The target was a four helix bundle protein from a Planctomycetota bacterium, possibly a single domain of it: MASDGFRGLMVWQRSMDAAELVHSLSRSFPKDELYGMVSQLRRASTSVPMNIAEGYKRRRYKKDYVKFLIMAHGSEAEMETALELCVRFKYVDAERGSKLIAEYDEIGRMLSSLIDKIDGA

The starting binder was a nanobody of 117 residues: EVQLVESGGGLVQPGGSLRLSCAASGGDFSTGLMGWFRQAPGKEREFVAAILWRIGMGAYADSVKGRFTISADNSKNTAYLQMNSLKPEDTAVYYCAKRSLGEWADWGQGTLVTVSS

In silico complex, binder last:
């Protein structure tokens, strides 16, 4: 049974799954990137679901919820850029890179839609 | 709750190939990660490969990259691990698992792969 709260949000679930795939994917990156690209990818990818969860826990104040969702959206955009760089550096082939970038783009669109619902309601 | 049943294990010679299947039933398989892990005698269970089911993208441990391919067939609710160029160190019980809510929550009972002359 899916739990209540932020764990029930599809955007949280998808961002958690994407972050875990990123961690697995980055294990094969050149070792000299351990404190560079690997660190950046792992930090940005985990920030997305973390900000979603924090915003949700603060949702009694709509402005706080939106603030953290905007921060999650920013981290999502950082992931799209970082993954594009990984493709250009040939750490990830173009096909796999485009699939994961598209997944983050959809997560971003889900975040925008949720923000709009909260603000426009 | 997802029920997972592995199959396809067996005895194979070094350099050979084997295809493992993980049949899933119950629950929704359109989201999340499906993974393969393995445990050799006397060793800790280790990650082998994962696929993000929704987009069909796999990721691999360094020790199997280039030799193993993970895939999924949504029409059969089944994930596959194609294992090529098998080595004796690939000998292990292979487990499939389904990721839910930040955890590898559902596990199969395992299928034995033995790579030996």
């Amino acid at each position: 049974m899916a739990s209540d709260g932020f764990r029930g949000l599809m955007v949280w679930q998808r961002s958690m799954d994407a972050a875990e795939l990123v961690h697995s994917l980055s294990r094969s990156f050149p070792k000299d990137e351990l404190y560079g690209m690997v660190s950046q990818l792992r930090r940005a990818s985990t920030s997305v679901p973390m900000n979603i969860a924090e915003g949700y826990k603060r949702r009694r104040y709509k402005k706080d919820y939106v603030k953290f969702l905007i921060m999650a959206h920013g981290s999502e955009a950082e992931m799209e850029t970082a993954l594009e760089l990984c493709v250009r550096f040939k750490y990830v082939d173009a096909e796999r890179g485009s699939k994961l970038i598209a997944e983050y783009d959809e997560i971003g669109r889900m975040l925008s839609s949720l923000i709009d619902k909260i603000d426009g309601a | 709750e997802v029920q997972l049943v592995e199959s396809g294990g067996g005895l194979v010679q070094p350099g050979g190939s084997l295809r493992l299947s993980c049949a899933a039933s119950g629950g929704d398989f359109s989201t999340g990660l499906m993974g393969w892990f393995r445990q050799a005698p006397g060793k800790e269970r280790e990650f082998v490969a994962a696929i993000l089911w929704r987009i069909g993208m796999g990721a691999y441990a360094d020790s199997v990259k280039g030799r193993f391919t993970i895939s999924a067939d949504n029409s059969k609710n089944t994930a596959y691990l194609q294992m090529n160029s098998l080595k004796p160190e690939d000998t292990a019980v292979y487990y499939c698992a389904k990721r839910s809510l930040g955890e590898w929550a559902d596990w199969g009972q395992g299928t034995l792969v033995t790579v030996s002359s």

The site was helical. Target residues Q13, R14, D17 and E20 made a polar stretch leading to L21, S24, L25 and S28, while R96, K99, L100 and E103 lined a neighbouring helix. The nanobody met this surface with all three CDR loops and a little framework. Numbering runs sequentially along each chain, without an antibody scheme. Every structure and every effect on binding here was computed, and none was measured.

## Variant 1: G32→N

We began in the binder's CDR1, where G32 made a backbone hydrogen bond to target D17. With G32→N, the nanobody was expected to be a weaker binder than the start. It could no longer be placed confidently on the target. Perhaps so close an approach of the backbone left little room for a side chain.

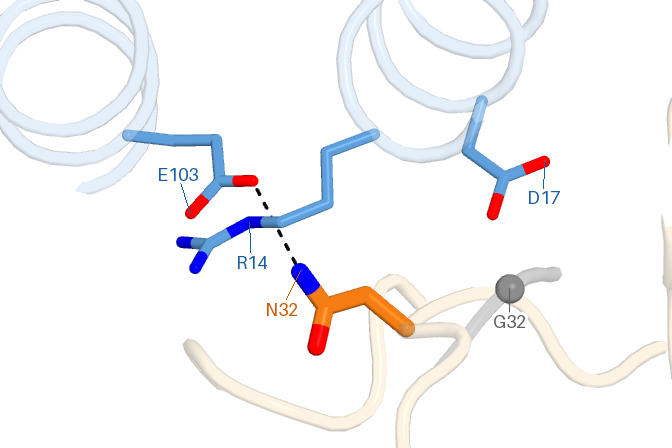
G32→N near target R14, D17 and E103, with the old side chain gray, the new one orange and target residues blue, as in all close-ups. Dashes in these pictures mark polar contacts in a single prediction; some don't hold up in repeat predictions, and the text doesn't count them.

## Variant 2: L52→R

In CDR2, L52 rested against target L21. The replacement L52→R gave what was expected to be a weaker binder. No reliable complex emerged, but a long, charged side chain was plausibly a poor partner for that leucine.

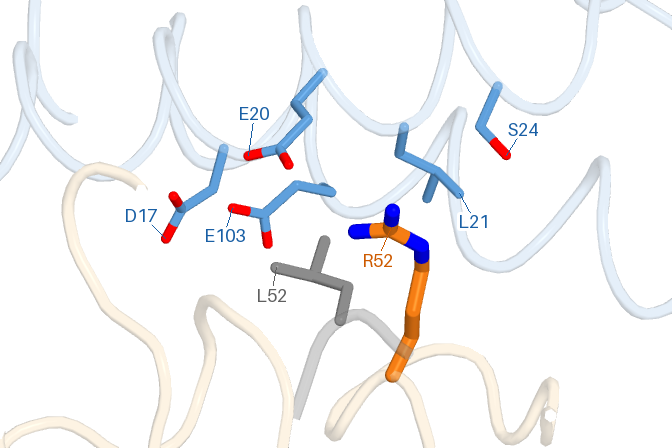
L52→R with target D17, E20, L21, S24 and E103.

## Variant 3: I55→Y/R99→L

Next came I55→Y/R99→L. In CDR2, I55 had touched target K99, L100 and E103, and in CDR3, R99 had formed a salt bridge with target E20. A weaker binder was expected. Its position on the target was uncertain, and the cost could have come from either replacement or both.

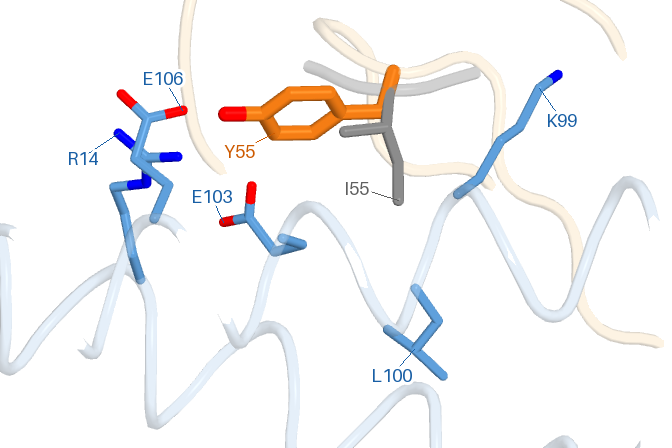
I55→Y, with the variant laid onto the earlier design's pose, near target R14, K99, L100, E103 and E106.

## Variant 4: R54→N

R54 of CDR2 lay against target R14, despite their like charges, and made a salt bridge to target E103. R54→N was expected to bind more weakly. There was no dependable pose to inspect, though losing the salt bridge may have outweighed any relief from repulsion.

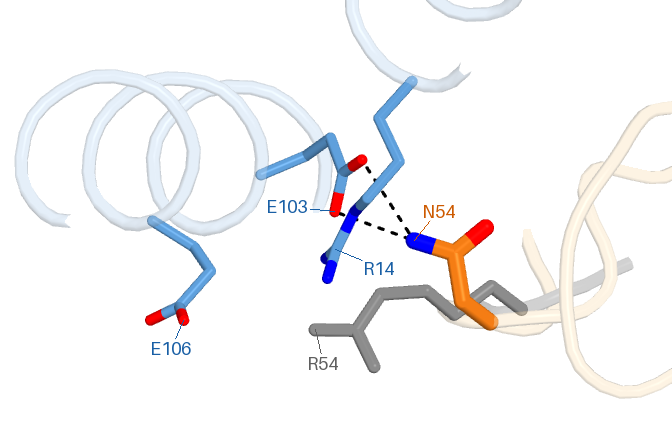
R54→N with target R14, E103 and E106.

## Variant 5: I55→V

I55→V trimmed one carbon from the side chain that met target K99, L100 and E103. The expectation was a weaker binder. The binding mode became uncertain, possibly because valine was too short to reach across that patch.

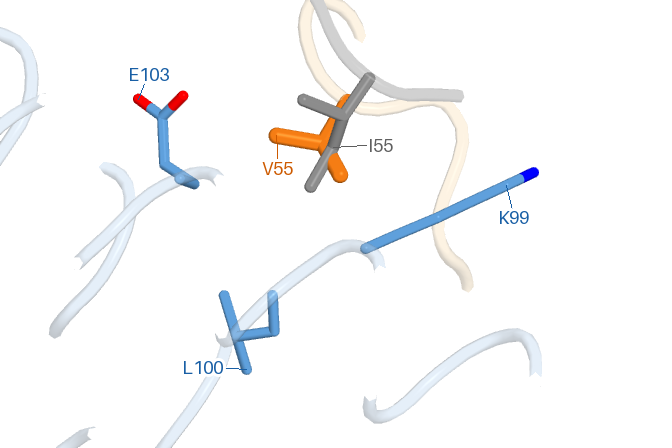
I55→V with target K99, L100 and E103.

## Variant 6: L33→T/G58→S

L33 of CDR1 leaned on target D17 and E20, and the backbone of G58 in CDR2 hydrogen-bonded to target R96. Together, L33→T/G58→S were expected to make a weaker binder. With no trustworthy structure, a smaller contact at 33 and crowding at 58 both remained possible causes.

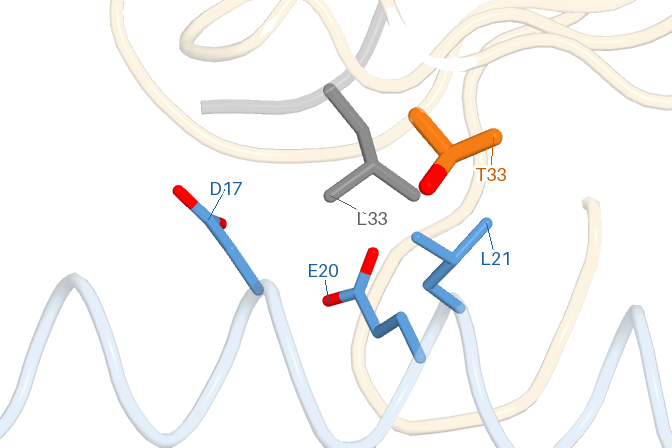
L33→T with target D17, E20 and L21.

## Variant 7: L52→N/L101→N

L52→N/L101→N put amides in place of two binder leucines, one touching target L21 and the other, in CDR3, touching target Q13. This variant was expected to be the weaker binder. It had no well-defined pose. Lost nonpolar surface was a reasonable suspect, though neither position could be singled out.

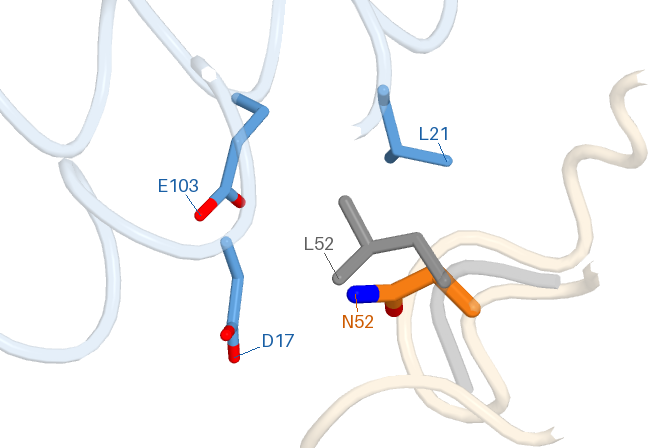
L52→N with target D17, L21 and E103.

## Variant 8: G32→R

G32→R returned to the glycine whose backbone bonded to target D17. Weaker binding was expected here too. Arginine might in principle pair with aspartate, yet no confident complex formed. Since asparagine had also fared poorly, glycine's small size or backbone freedom probably mattered.

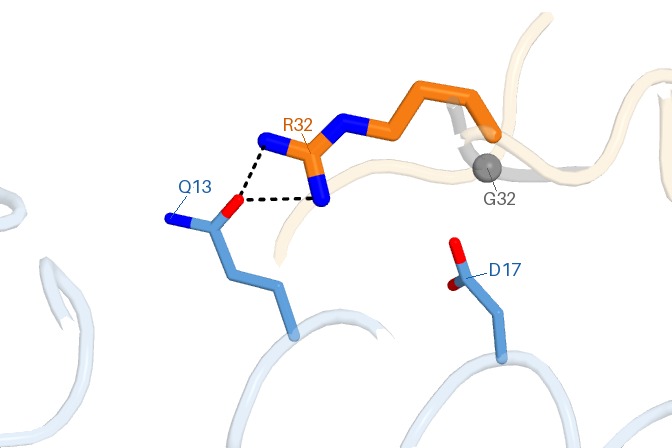
G32→R with target Q13 and D17.

## Variant 9: L52→A/W104→Y

L52→A/W104→Y changed the binder's contact with target L21 and a CDR3 tryptophan that only grazed target E20. The result was expected to bind about as well as the start, which remained the best design so far.

A52 still touched L21, while Y104 had no lasting contact. Binder T31 gained contact with target M10 and a hydrogen bond to Q13, but binder M57 left L21 and G58 lost its bond to R96. These changes may have cancelled out. Position 52 apparently tolerated a smaller nonpolar residue, at least in this pairing.

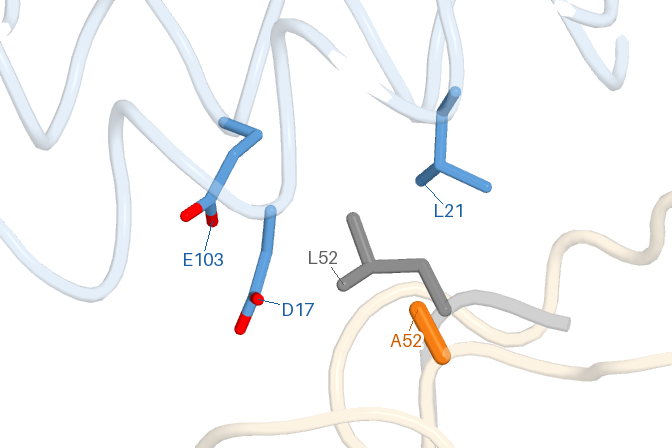
L52→A with target D17, L21 and E103.

## Variant 10: R99→F

R99→F exchanged the CDR3 arginine, with its salt bridge to target E20, for an aromatic ring. It was expected to be a far stronger binder and became the best design so far.

F99 lay across target M16, D17 and E20. Elsewhere, binder L33 reached target L21, binder D62 touched target S28, and the backbone of I55 bonded to target K99. Acidic side chains have nonpolar carbons too, and covering these with a flat ring was probably worth more than the salt bridge.

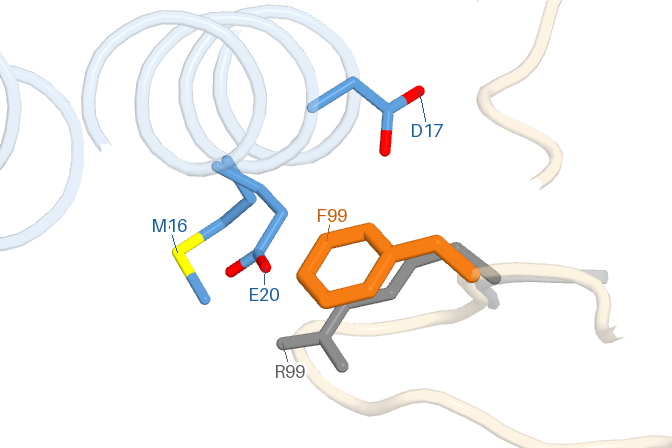
R99→F with target M16, D17 and E20.

## Variant 11: I55→L

With F99 in place, binder I55 touched target K99 and L100 and kept that backbone bond. I55→L was expected to be a stronger binder, and it was carried forward.

L55 contacted L100 and E103, without the bond to K99, while binder M57 gained K99 and gave up target L25. Leucine branches farther from the backbone than isoleucine or valine, which may have suited the distance to this helix.

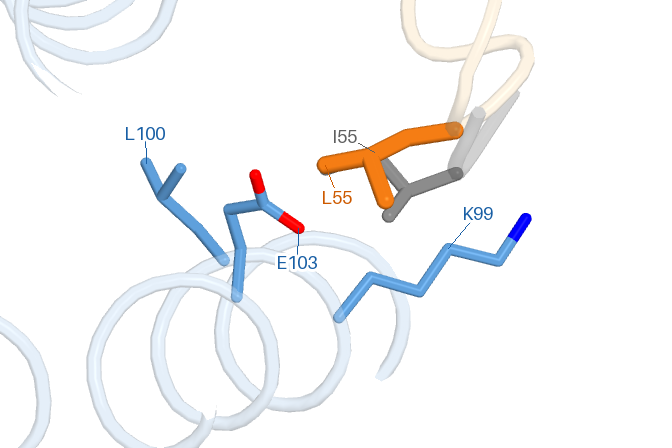
I55→L with target K99, L100 and E103.

## Variant 12: G32→T/L101→S

G32→T/L101→S altered the binder's glycine at target D17 and its leucine at target Q13. A far weaker binder than the best design so far was expected. It could not be positioned with confidence. The earlier results at 32 made threonine a suspect, but serine may have contributed.

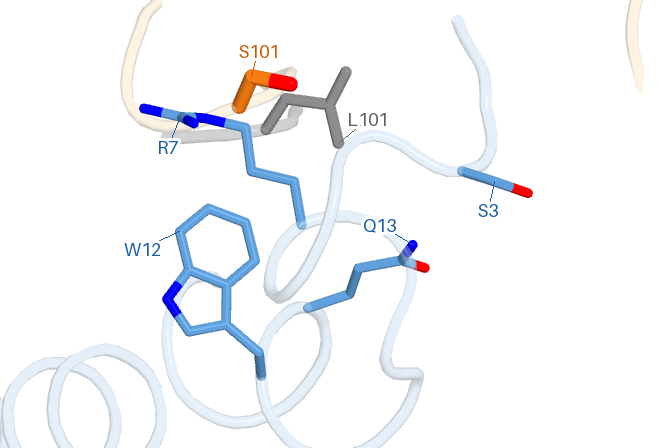
L101→S with target S3, R7, W12 and Q13.

## Variant 13: W53→L/G56→D

W53→L/G56→D involved two CDR2 residues with no persistent target contact. The variant was expected to be a far stronger binder, so both replacements joined F99 and L55 in the best design so far.

Neither new residue touched the target steadily, and the contacts did not explain the gain. An effect on the loop's shape was conceivable, but neither replacement could be credited alone.

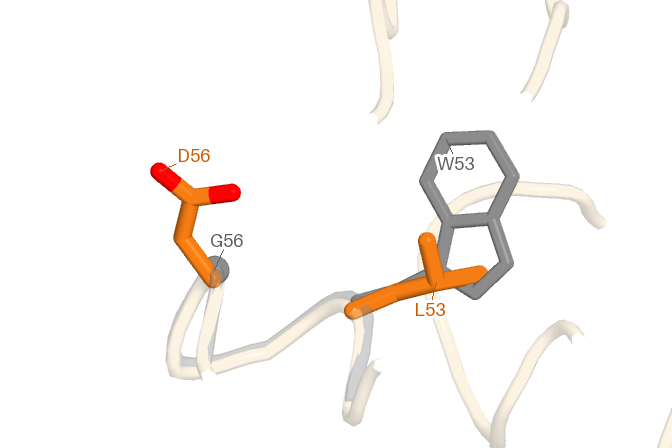
W53→L/G56→D, with no target residue close enough to be drawn.

## Variant 14: G102→W

G102 in CDR3 just brushed target W12 and M16. G102→W produced what was expected to be a far weaker binder.

The tryptophan made only glancing contact with target R7 and M16. Binder F99 lost D17, L101 lost Q13, and D62 replaced K65 in resting against target S28. The bulky ring seemed to disturb its neighbours while adding little itself.

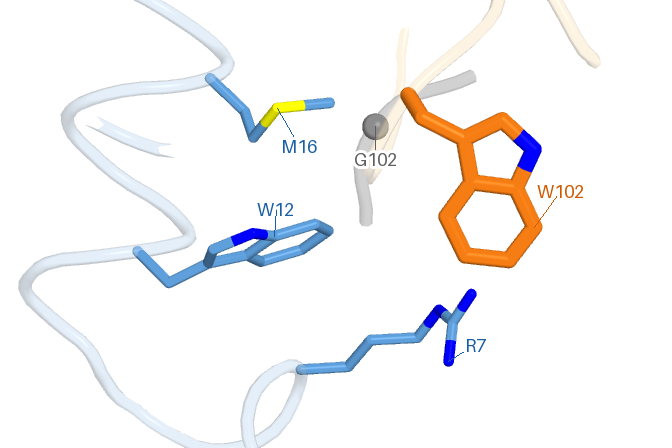
G102→W with target R7, W12 and M16.

## Variant 15: L52→Q/F99→Y

L52→Q/F99→Y added polar groups where the binder met target L21 and target D17 and E20, respectively. The pair was expected to bind far more weakly.

The nanobody shifted. Q52 touched L21 and hydrogen-bonded to D17, binder T31 and R54 also bonded to D17, and L55 reached L21. However, Y99 kept only E20, G32 lost its bond to D17, and L33 left both D17 and L21. The new polar bonds apparently did not repay the lost fit, whichever replacement drove the shift.

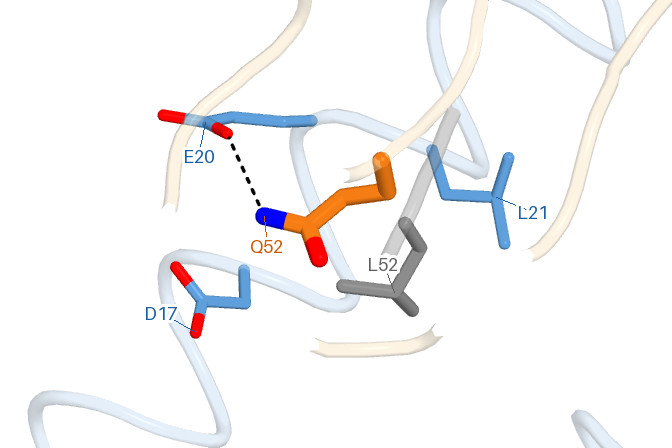
L52→Q with target D17, E20 and L21.

## Variant 16: F99→L

F99→L swapped the binder's ring over target D17 and E20 for an aliphatic side chain. The expected outcome was a far weaker binder. L99 reached only E20, which suggested that being nonpolar was not enough and that the ring's breadth mattered.

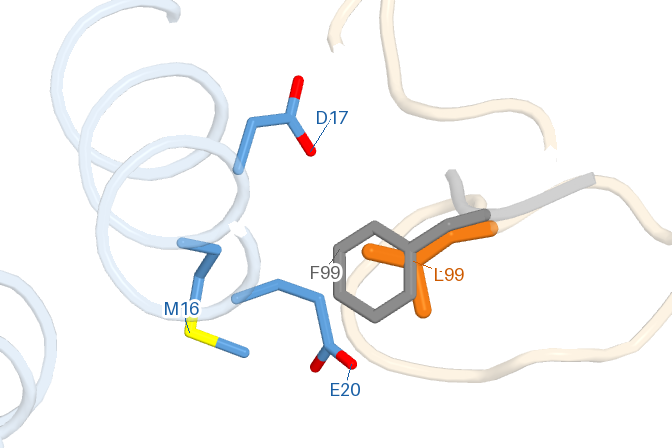
F99→L with target M16, D17 and E20.

## Variant 17: M57→L/L101→R

In the best design so far, M57 touched target L21, R96, K99 and L100, and L101 touched target S3 and Q13. With M57→L/L101→R, expected binding was essentially unchanged, and neither replacement was kept.

L57 retained those contacts except K99, and R101 traded its partners for a salt bridge with target D4. Binder L55 bonded to K99 through its backbone, and F99 touched M16. Gains and losses presumably balanced.

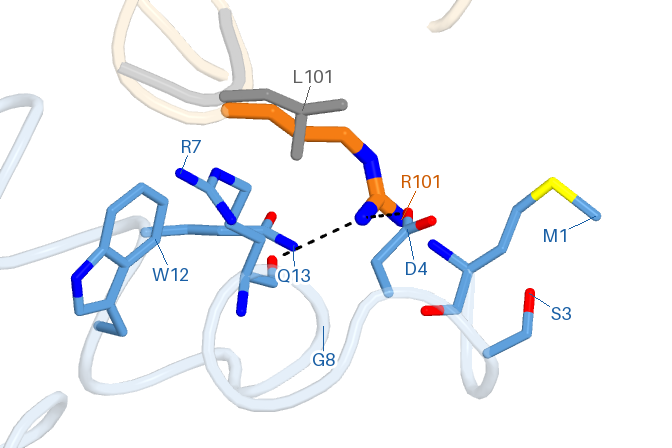
L101→R with target M1, S3, D4, R7, G8, W12 and Q13.

## The overall best design

Variant 13, carrying W53→L/I55→L/G56→D/R99→F, came out best. It had a confidently modelled interface and was expected to be a far stronger binder than the start.

Its sequence was: EVQLVESGGGLVQPGGSLRLSCAASGGDFSTGLMGWFRQAPGKEREFVAAILLRLDMGAYADSVKGRFTISADNSKNTAYLQMNSLKPEDTAVYYCAKFSLGEWADWGQGTLVTVSS

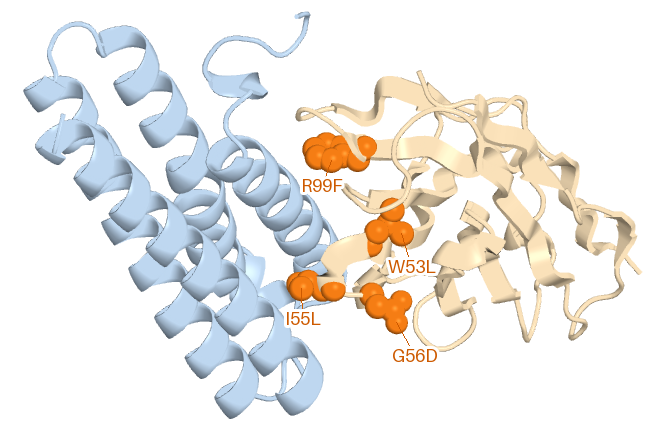
The whole final complex, with the target pale blue, the binder pale orange and side chains that differ from the start as orange spheres.

## What this target wanted

The predictions favored close nonpolar contact, even over charged parts of the target. Target D17 and E20 were best served by phenylalanine at binder position 99, with L33 and W104 alongside and glycine at 32 for the backbone bond. Target L21 and L100 sat against the binder's L52, L55 and M57. Leucine did best at 55, while alanine at 52 and leucine at 57 were tolerated in paired replacements.

Around this core, the favored design kept binder R54 paired with target E103, G58 bonded to R96, K65 bonded to S28, and F47 and A59 against S24. L53 and D56 were favored together, for reasons the contacts did not reveal.

The predictions argued against side chains at 32, polar or charged residues at 52, asparagine at 54, valine at 55, leucine at 99 and tryptophan at 102. They also cautioned against judging a design by its salt bridges and hydrogen bonds, since giving one up brought a large expected gain and adding others did not ensure any.